# Side-chain preferences of a minibinder against a glutamine amidotransferase

A tryptophan set in a helix is the most distinctive residue of this site on a glutamine amidotransferase from a Porticoccaceae bacterium. A phenylalanine, a serine and an arginine lie close by, and neighbouring loops add amide and acidic side chains.

The target sequence, which may be one domain of the protein, is: MEKTVAIFLHMQDDQPGYISDYLLKNNISHKLVRLFNGDQIPDINEVCGLVFMGGTMSVNDGLDWLNEEIALIKEAVKRNIPILGHCLGGQLISVALGAKVISNPHEEIGWHYCSKETNEASKEWLKGVEDDFLMFHWHKETFDLPSGAKLLFSSDYCDNQAFIINHNILAMQCHVEMTESLVEDWAFSWRNHLKVNGKNIQSYEEIIDNLSEKIQALNKVANILYDTWVSKIYDH

The starting minibinder, of 80 residues, is: MKYTKEEIVELAKEIQKLDKKSYKKVKEIVVDMQDEVAKENPPPFGNPLDEKGMKELAEYLSEEQADELYEKIIKVIEES

Here is the predicted structure of the unmutated complex.
């Protein structure tokens, strides 16, 4: 395959996490793009998929390079190019498709269970995943569902955790892409934010407790979601 | 104080231009200052290294802390 997956990063020290490991393991070419740092917008004729990672900014901040990503998503939709979004990336997809990003009723940080929806899209995309499954979260905003979207799963603290639209666009509010080292780095770097008491925000200790096993379980869910999404790259 | 709070906020733009190693050093400096501020104030919310997060932190800094923060960040920028 001569086309590549473009992965958009939004922080200088951020990494693509497990999605890069997954693509490499499956011999799928990918490249990292940092528009905020002056990288060129990829030639859309040279991409076979777009992936948007998380970040600390809001789609509502009016940043020019985020607006460029939204415009690219709209063009990719017209061309039926598969699109995948994590956290901020999921919010970018929602906005590009005409929905809003707003404050979530709760800030949601740490390991919280998600519950599958009972619709056919959720059955397809989460086949083999338990009805209640542990995911990693770090967000204060949430997306609304665009028209035509199918909700896949929710958590106690966020109604709209993931949706699928046009069979090949997957948007997630959660972080299925985490690695052990990324969770450790985020928890340490943001440790002052974790001092807020509440069930919705786990402590540093709660986040890193049994981390290897939690990441292993997370990676299994990631494989299931990514397998289905990547299959759309090869569809005609 | 030698540096205004507005000048500290403007550092966020220069921080985004740093390589990965230098960016991480600045993040540690800012988070250490958050630790100091948190001893006597509510913890800051938001991203410590973008313009919004630096503005939030700056609201809690003493003049001495603001000068210290600015000087430490500038040293990393000059050494990168």
């Amino acid at each position: 395959m001569e086309k590549t997956v473009a992965i958009f990063l939004h922080m200088q020290d951020d990494q693509p996490g497990y999605i890069s490991d997954y693509l490499l393991k499956n011999n799928i070419s990918h490249k990292l793009v940092r528009l905020f740092n002056g990288d060129q917008i990829p030639d859309i004729n040279e991409v076979c998929g777009l992936v948007f990672m998380g970040g600390t900014m809001s789609v509502n901040d009016g940043l020019d390079w985020l607006n460029e990503e939204i415009a690219l998503i709209k063009e990719a939709v017209k061309r039926n190019i598969p699109i995948l979004g994590h956290c901020l990336g999921g919010q970018l997809i929602s906005v590009a498709l005409g929905a809003k990003v707003i404050s979530n009723p709760h800030e949601e940080i740490g390991w919280h269970y998600c519950s599958k929806e009972t619709n056919e899209a959720s059955k397809e995309w989460l086949k083999g995943v338990e009805d209640d499954f542990l995911m990693f979260h770090w967000h204060k905003e949430t997306f609304d569902l665009p028209s035509g979207a199918k909700l896949l799963f929710s958590s106690d603290y966020c109604d709209n955790q993931a949706f699928i639209i046009n069979h090949n666009i997957l948007a997630m509010q959660c972080h299925v892409e985490m690695t052990e080292s990324l969770v450790e780095d985020w928890a340490f770097s943001w440790r002052n934010h974790l001092k807020v008491n509440g069930k919705n925000i786990q402590s540093y200790e709660e986040i890193i407790d049994n981390l290897s096993e939690k990441i292993q379980a997370l990676n299994k869910v990631a494989n299931i979601l990514y397998d289905t999404w990547v299959s759309k790259i090869y569809d005609h | 104080m030698k540096y205004t709070k507005e000048e500290i906020v403007e550092l966020a733009k220069e921080i985004q231009k740093l390589d990965k190693k230098s960016y991480k050093k600045v993040k540690e400096i800012v988070v250490d200052m958050q630790d100091e501020v948190a001893k006597e104030n509510p913890p800051p919310f938001g991203n410590p290294l973008d313009e919004k997060g630096m503005k939030e932190l700056a609201e809690y800094l003493s003049e001495e802390q603001a000068d210290e923060l600015y000087e430490k960040i500038i040293k990393v920028i000059e050494e990168s």

Every structure and binding outcome described here is predicted by computation rather than measured. Each mutant is made from the best design so far, the incumbent, and compared with it. All swaps are in the binder, whose second helix and following loop initially face target residues including Asp13, Trp190 and Arg191.

## The second helix and its charged partners

The swap K27H replaces a lysine of the second helix that forms a salt bridge with target Asp13. It is predicted to impair binding. The mutant cannot be placed reliably on the target, so its contacts are unknown, but a shorter, mostly neutral histidine is probably a poor substitute in an ion pair.

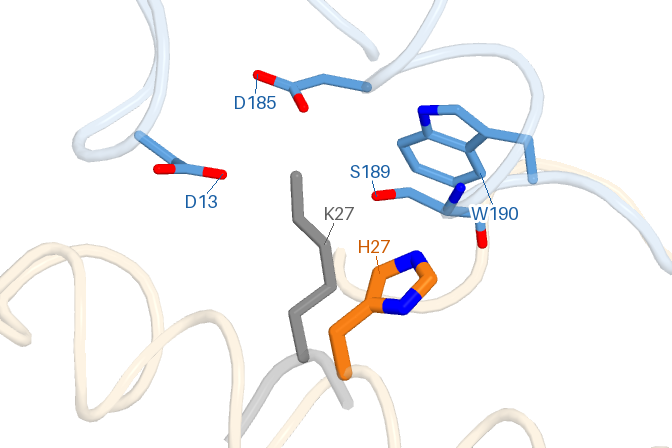
The K27H swap, with the old side chain in gray, the new one in orange, and target Asp13, Asp185, Ser189 and Trp190 in blue. Dashes in these pictures mark polar contacts in a single prediction; only those that persist from model to model count as bonds in the text.

Binder Lys20 rests against target Asp13, and K20Y makes it aromatic. This mutant is expected to be a stronger binder and becomes the incumbent. Tyr20 lies against target Gln15, while hydrogen bonds appear from the binder's Gln16 backbone, Tyr23 and Lys27 to target Gln12, Asp13 and Ser189, respectively. The broad ring may seat the helix so that its neighbours bond more readily.

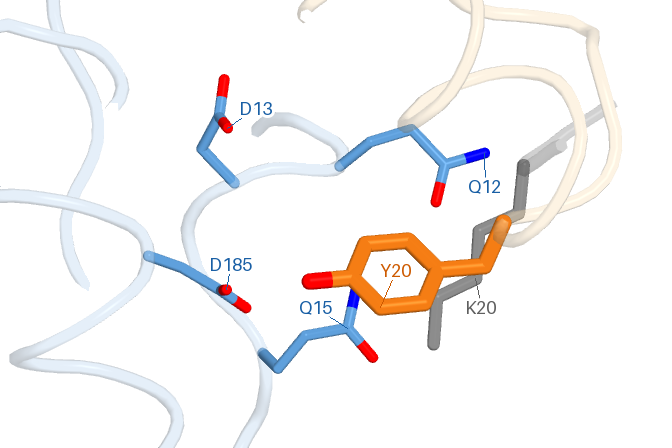
K20Y beside target Gln12, Asp13, Gln15 and Asp185.

D35E lengthens an aspartate that pairs with target Arg191 and hydrogen-bonds to target Asn192. A weaker binder is expected, so Asp35 stays. Glutamate preserves the salt bridge but loses the bond to Asn192, and the backbone bond from binder Gln16 to target Gln12 also goes. Reach appears to matter here as well as charge.

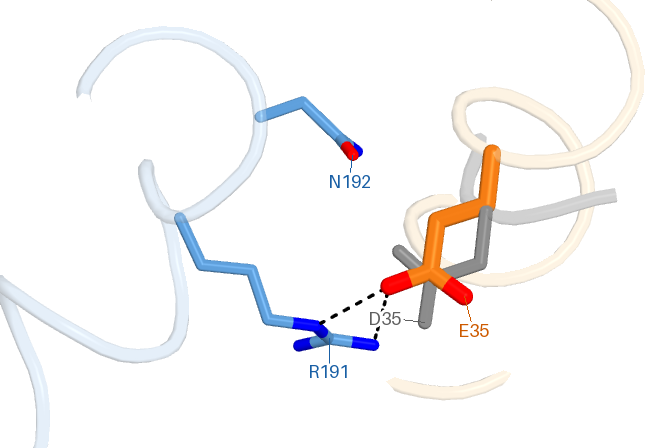
D35E with target Arg191 and Asn192.

## The first helix and the loop facing Trp190

In the binder's first helix, Gln16 hydrogen-bonds through its backbone to target Gln12 and Asn37, and also bonds to the backbone of Gln12. Replacing it with phenylalanine, Q16F, is predicted to impair binding severely. No dependable arrangement of the complex emerges, although the loss of the side-chain amide is a plausible cause.

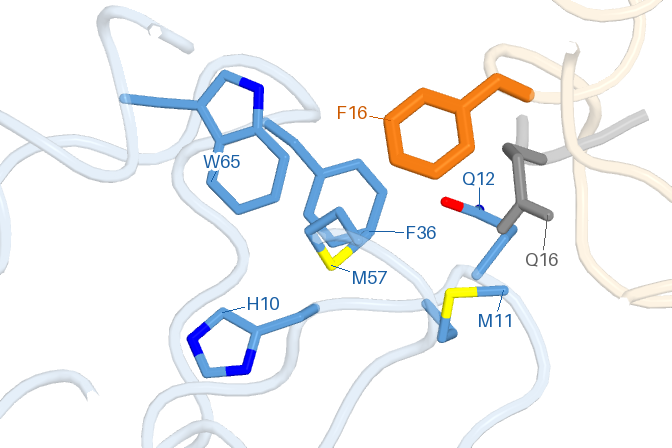
Q16F among target Met11, Gln12, Phe36, Met57 and Trp65.

N47H alters a loop asparagine that hydrogen-bonds to target Thr56 and sits against both Thr56 and Trp190. The swap is predicted to improve binding and is carried forward with K20Y. His47 still touches both residues, reaches target Met11 and Asp13, and now directs its hydrogen bond to Asp13. Binder Val31 gains contact with target Phe188, and binder Pro48 moves from Trp190 to Ser189. A flat, polar ring seems well suited to this mixture of hydrophobic surface and carboxylate.

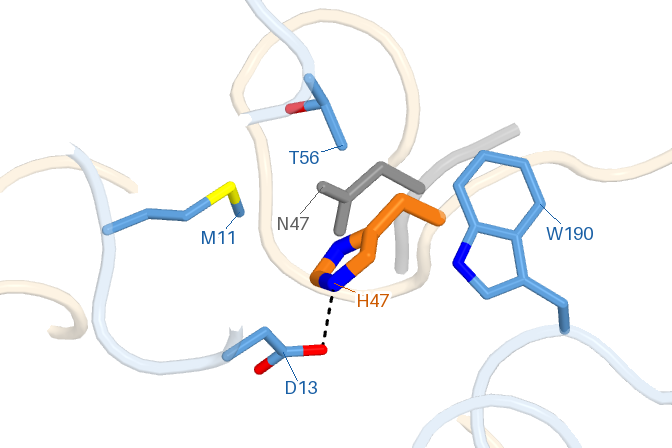
N47H with target Met11, Asp13, Thr56 and Trp190.

## The helices facing Phe188 and Gln12

Binder Val31 nestles against target Phe188 and Arg191, and V31I enlarges it by one carbon. The mutant is expected to be a weaker binder. Isoleucine meets target Ser189 instead, binder Glu28 leaves Phe188, and binder Asp32 loses its salt bridge to Arg191. Even a little extra bulk may displace this stretch of helix.

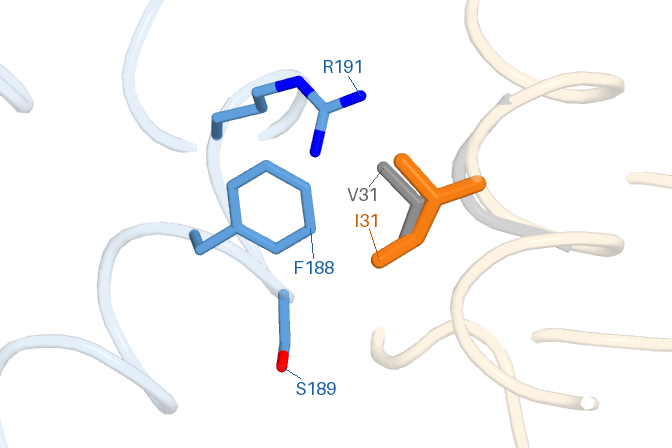
V31I facing target Phe188, Ser189 and Arg191.

Y20S removes the ring of Tyr20, which in the incumbent covers target Gln12 and Gln15. This is predicted to impair binding, and the tyrosine is retained. Serine only grazes Gln12. Binder Pro44 gains contact with target His193, but binder Glu28 and Val31 leave Phe188 and the Asp32 salt bridge breaks. Since tyrosine outperforms both lysine and serine, its ring probably helps to position the helix.

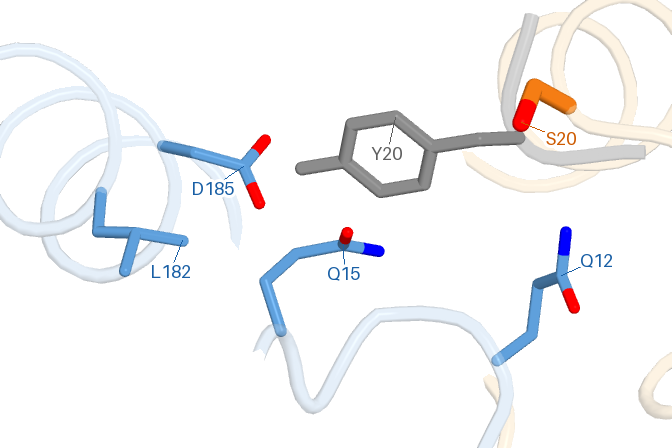
Y20S near target Gln12, Gln15, Leu182 and Asp185.

Q16F is now made in the His47 background, where Gln16 still hydrogen-bonds with target Gln12. A much weaker binder is expected. The phenylalanine lodges against target Phe36, Met57 and Trp65, but its bonds to Gln12 are gone, as are the bond from binder Tyr23 to target Asp13 and some packing by binder Glu28 and Val31. The hydrophobic patch apparently cannot repay these losses.

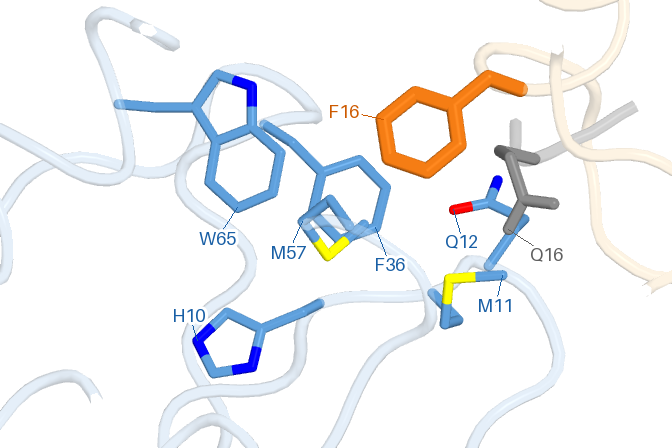
Q16F with target His10, Gln12, Phe36, Met57 and Trp65.

The adjacent binder residue, Lys17, only brushes target Asn37. With K17T, predicted binding is essentially unchanged, and the incumbent stands. Threonine makes glancing contact with target Gln12 and Asn37, which suggests a position at the margin of the interface.

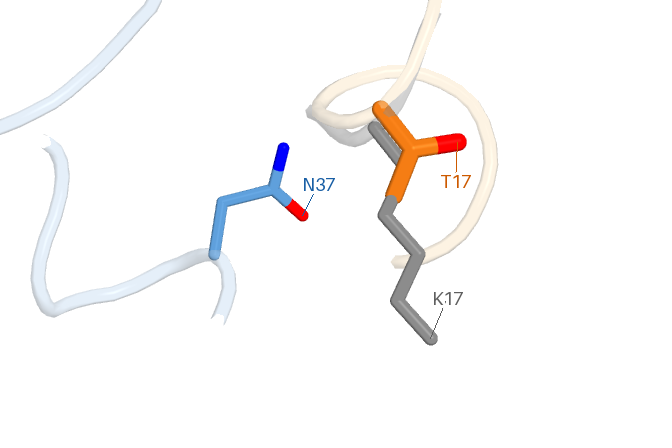
K17T beside target Asn37.

Y23S shortens a tyrosine that lies across target Gln12 and Asp13 and hydrogen-bonds to the latter. The mutant is expected to bind about as well as the incumbent and is not adopted. Serine scarcely reaches Gln12, and binder His47 no longer packs against Asp13. However, binder Tyr20, Lys27 and Leu49 close in on that aspartate, perhaps compensating for the missing ring.

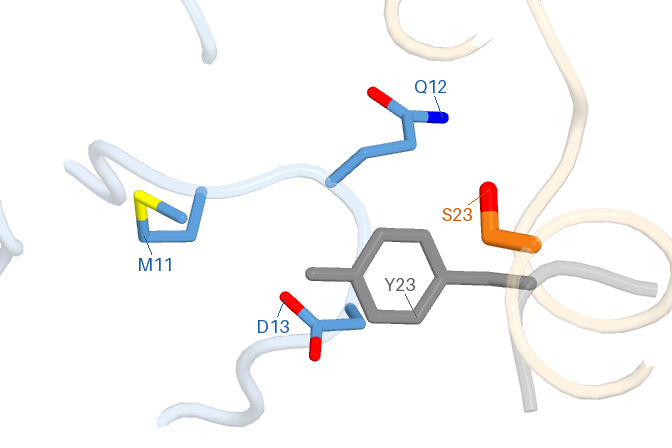
Y23S with target Met11, Gln12 and Asp13.

V31Y puts an aromatic ring where valine meets target Phe188 and Arg191. It is predicted to impair binding greatly. Like isoleucine, tyrosine settles on target Ser189. Binder Lys27 loses its salt bridge to target Asp185 and its packing against Ser189, and binder Glu28 leaves Phe188. Crowding is the likely cause, and a new hydrogen bond from binder Tyr20 to Asp185 does not offset it.

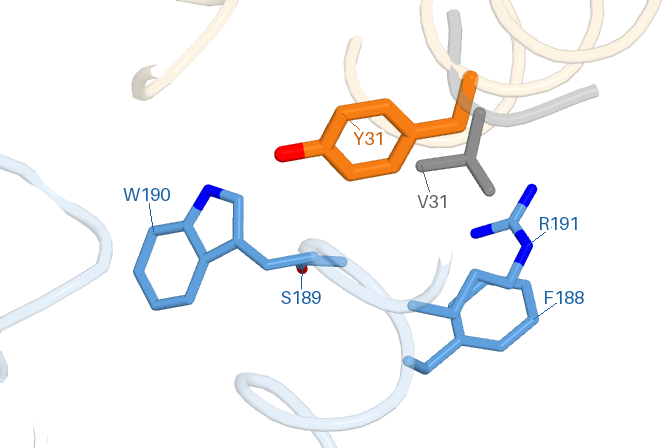
V31Y facing target Phe188, Ser189, Trp190 and Arg191.

## The edge at Asn192 and His193

Phe45, in the binder's loop, leans on target Asn192. Its glutamine mutant, F45Q, is expected to be a stronger binder and takes over as incumbent, retaining Tyr20 and His47. Gln45 hydrogen-bonds to target His193, while binder Pro43 takes up the contact with Asn192. This polar edge seems to suit an amide better than a phenyl ring.

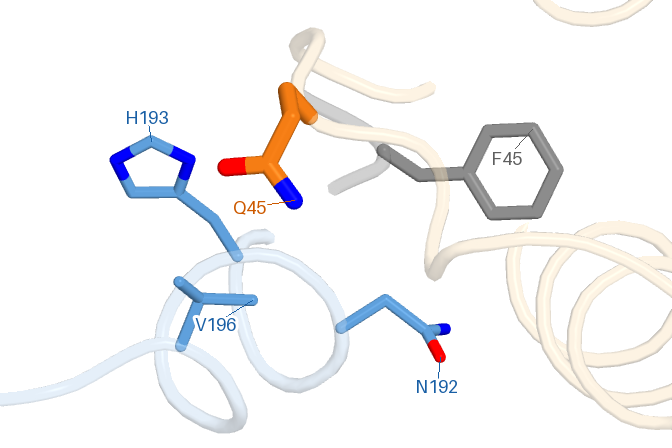
F45Q with target Asn192, His193 and Val196.

A38V enlarges an alanine of the second helix that has no consistent contact with the target. Little change in binding is predicted, so Ala38 remains. Valine reaches target Asn192 and the backbone of binder Pro44 bonds to His193, among other gains. Meanwhile, binder Pro43 leaves Asn192, and binder Gln16 and Tyr23 lose hydrogen bonding to the target. The gains and losses may simply cancel.

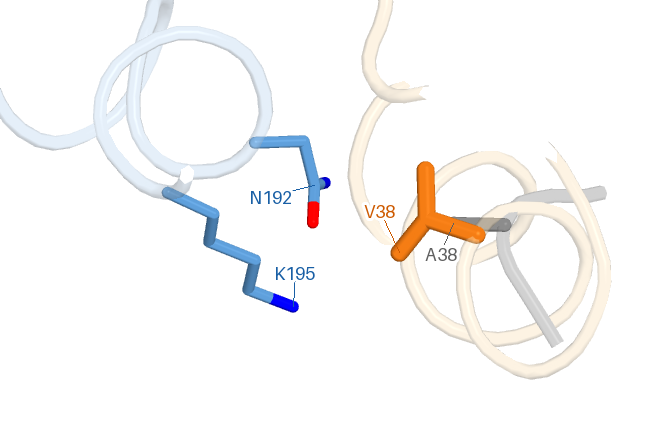
A38V near target Asn192 and Lys195.

## The surface between Asp13 and Ser189

Binder Pro48 sits against target Ser189, and P48T exchanges it for threonine. The result is expected to be a far weaker binder. Threonine turns to target Met11 and Thr56, and distant contacts rearrange: binder Lys27 gives up target Asp185 and Phe188, while binder Lys24 and Tyr20 engage Asp185 instead. Proline's constrained backbone may hold the loop in a shape on which the wider interface depends.

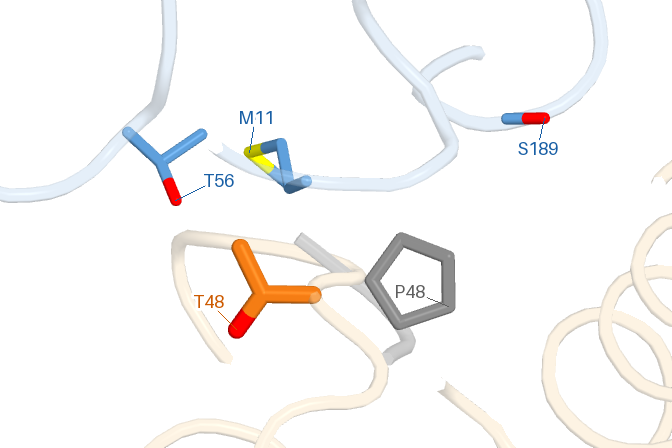
P48T with target Met11, Thr56 and Ser189.

Y23K introduces a positive charge where tyrosine touches target Gln12 and hydrogen-bonds to Asp13. The swap is predicted to impair binding sharply. Lysine hardly contacts either residue, and binder Gln16 and Leu18 lose their hydrogen bonds with Gln12. Because serine is tolerated in the earlier background, loss of the ring alone is an unlikely explanation. The long, charged side chain may itself disturb the local fit.

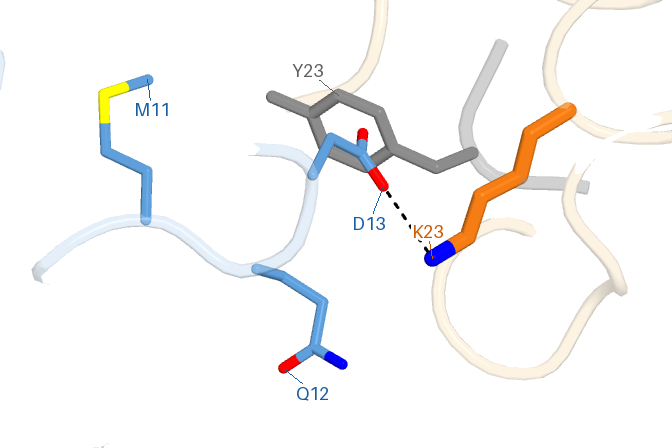
Y23K beside target Met11, Gln12 and Asp13.

V31I is repeated with Gln45 present and valine still against target Phe188 and Arg191. This time a much weaker binder is expected. Isoleucine keeps Phe188 but trades Arg191 for Ser189. Binder Lys27 loses its packing against Phe188 and Ser189, and binder Tyr20 leaves target Gln12, again suggesting too little room for a larger residue.

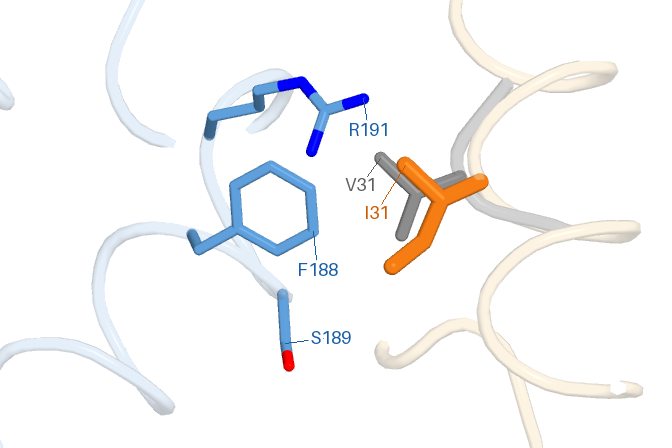
V31I with target Phe188, Ser189 and Arg191.

H47Q substitutes an amide for the ring that touches target Met11, Asp13, Thr56 and Trp190 and hydrogen-bonds to Asp13. It is predicted to impair binding heavily, and His47 is kept. The modelled complex is too uncertain for contacts to explain the result. Histidine's advantage over both asparagine and glutamine nevertheless suggests that ring shape matters beyond the ability to hydrogen-bond.

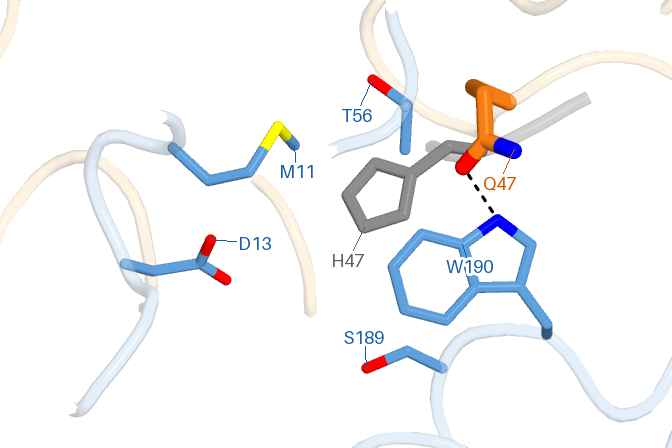
H47Q among target Met11, Asp13, Thr56, Ser189 and Trp190.

## The interface as a whole

The best design is K20Y+N47H+F45Q. It is expected to be a far stronger binder than the starting design, and its interface is predicted with confidence.

Its sequence is: MKYTKEEIVELAKEIQKLDYKSYKKVKEIVVDMQDEVAKENPPPQGHPLDEKGMKELAEYLSEEQADELYEKIIKVIEES

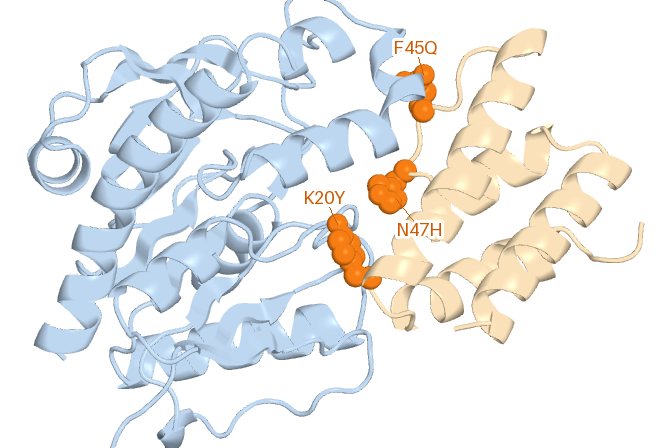
The final complex, with the target in pale blue, the binder in pale orange and the side chains changed by K20Y+N47H+F45Q as orange spheres.

The predictions favor a binder that joins the target's Gln12 and Asp13 loop to the helix bearing Trp190. On the loop side, they prefer glutamine at binder position 16 to bond with Gln12, supported by the backbone of binder Leu18, and tyrosine at 20 to cover Gln12 and Gln15. Between the two, lysine at 27 pairs with target Asp13 and Asp185, while histidine at 47 links Asp13 to Trp190, with proline beside it at 48. Along the target helix, the preferred binder residues are a compact valine at 31, a short acid at 35 for Arg191 and Asn192, and a polar amide at 45 for His193.

Binder positions 17 and 38 tolerate the swaps tried, and position 23 accepts serine. The predictions disfavor lysine at 23, extra bulk at 31, a longer acid at 35, histidine for the lysine at 27, and loss of the rings at 20, 47 or 48. They also weigh against phenylalanine at 16, even though it can reach a hydrophobic patch on the target.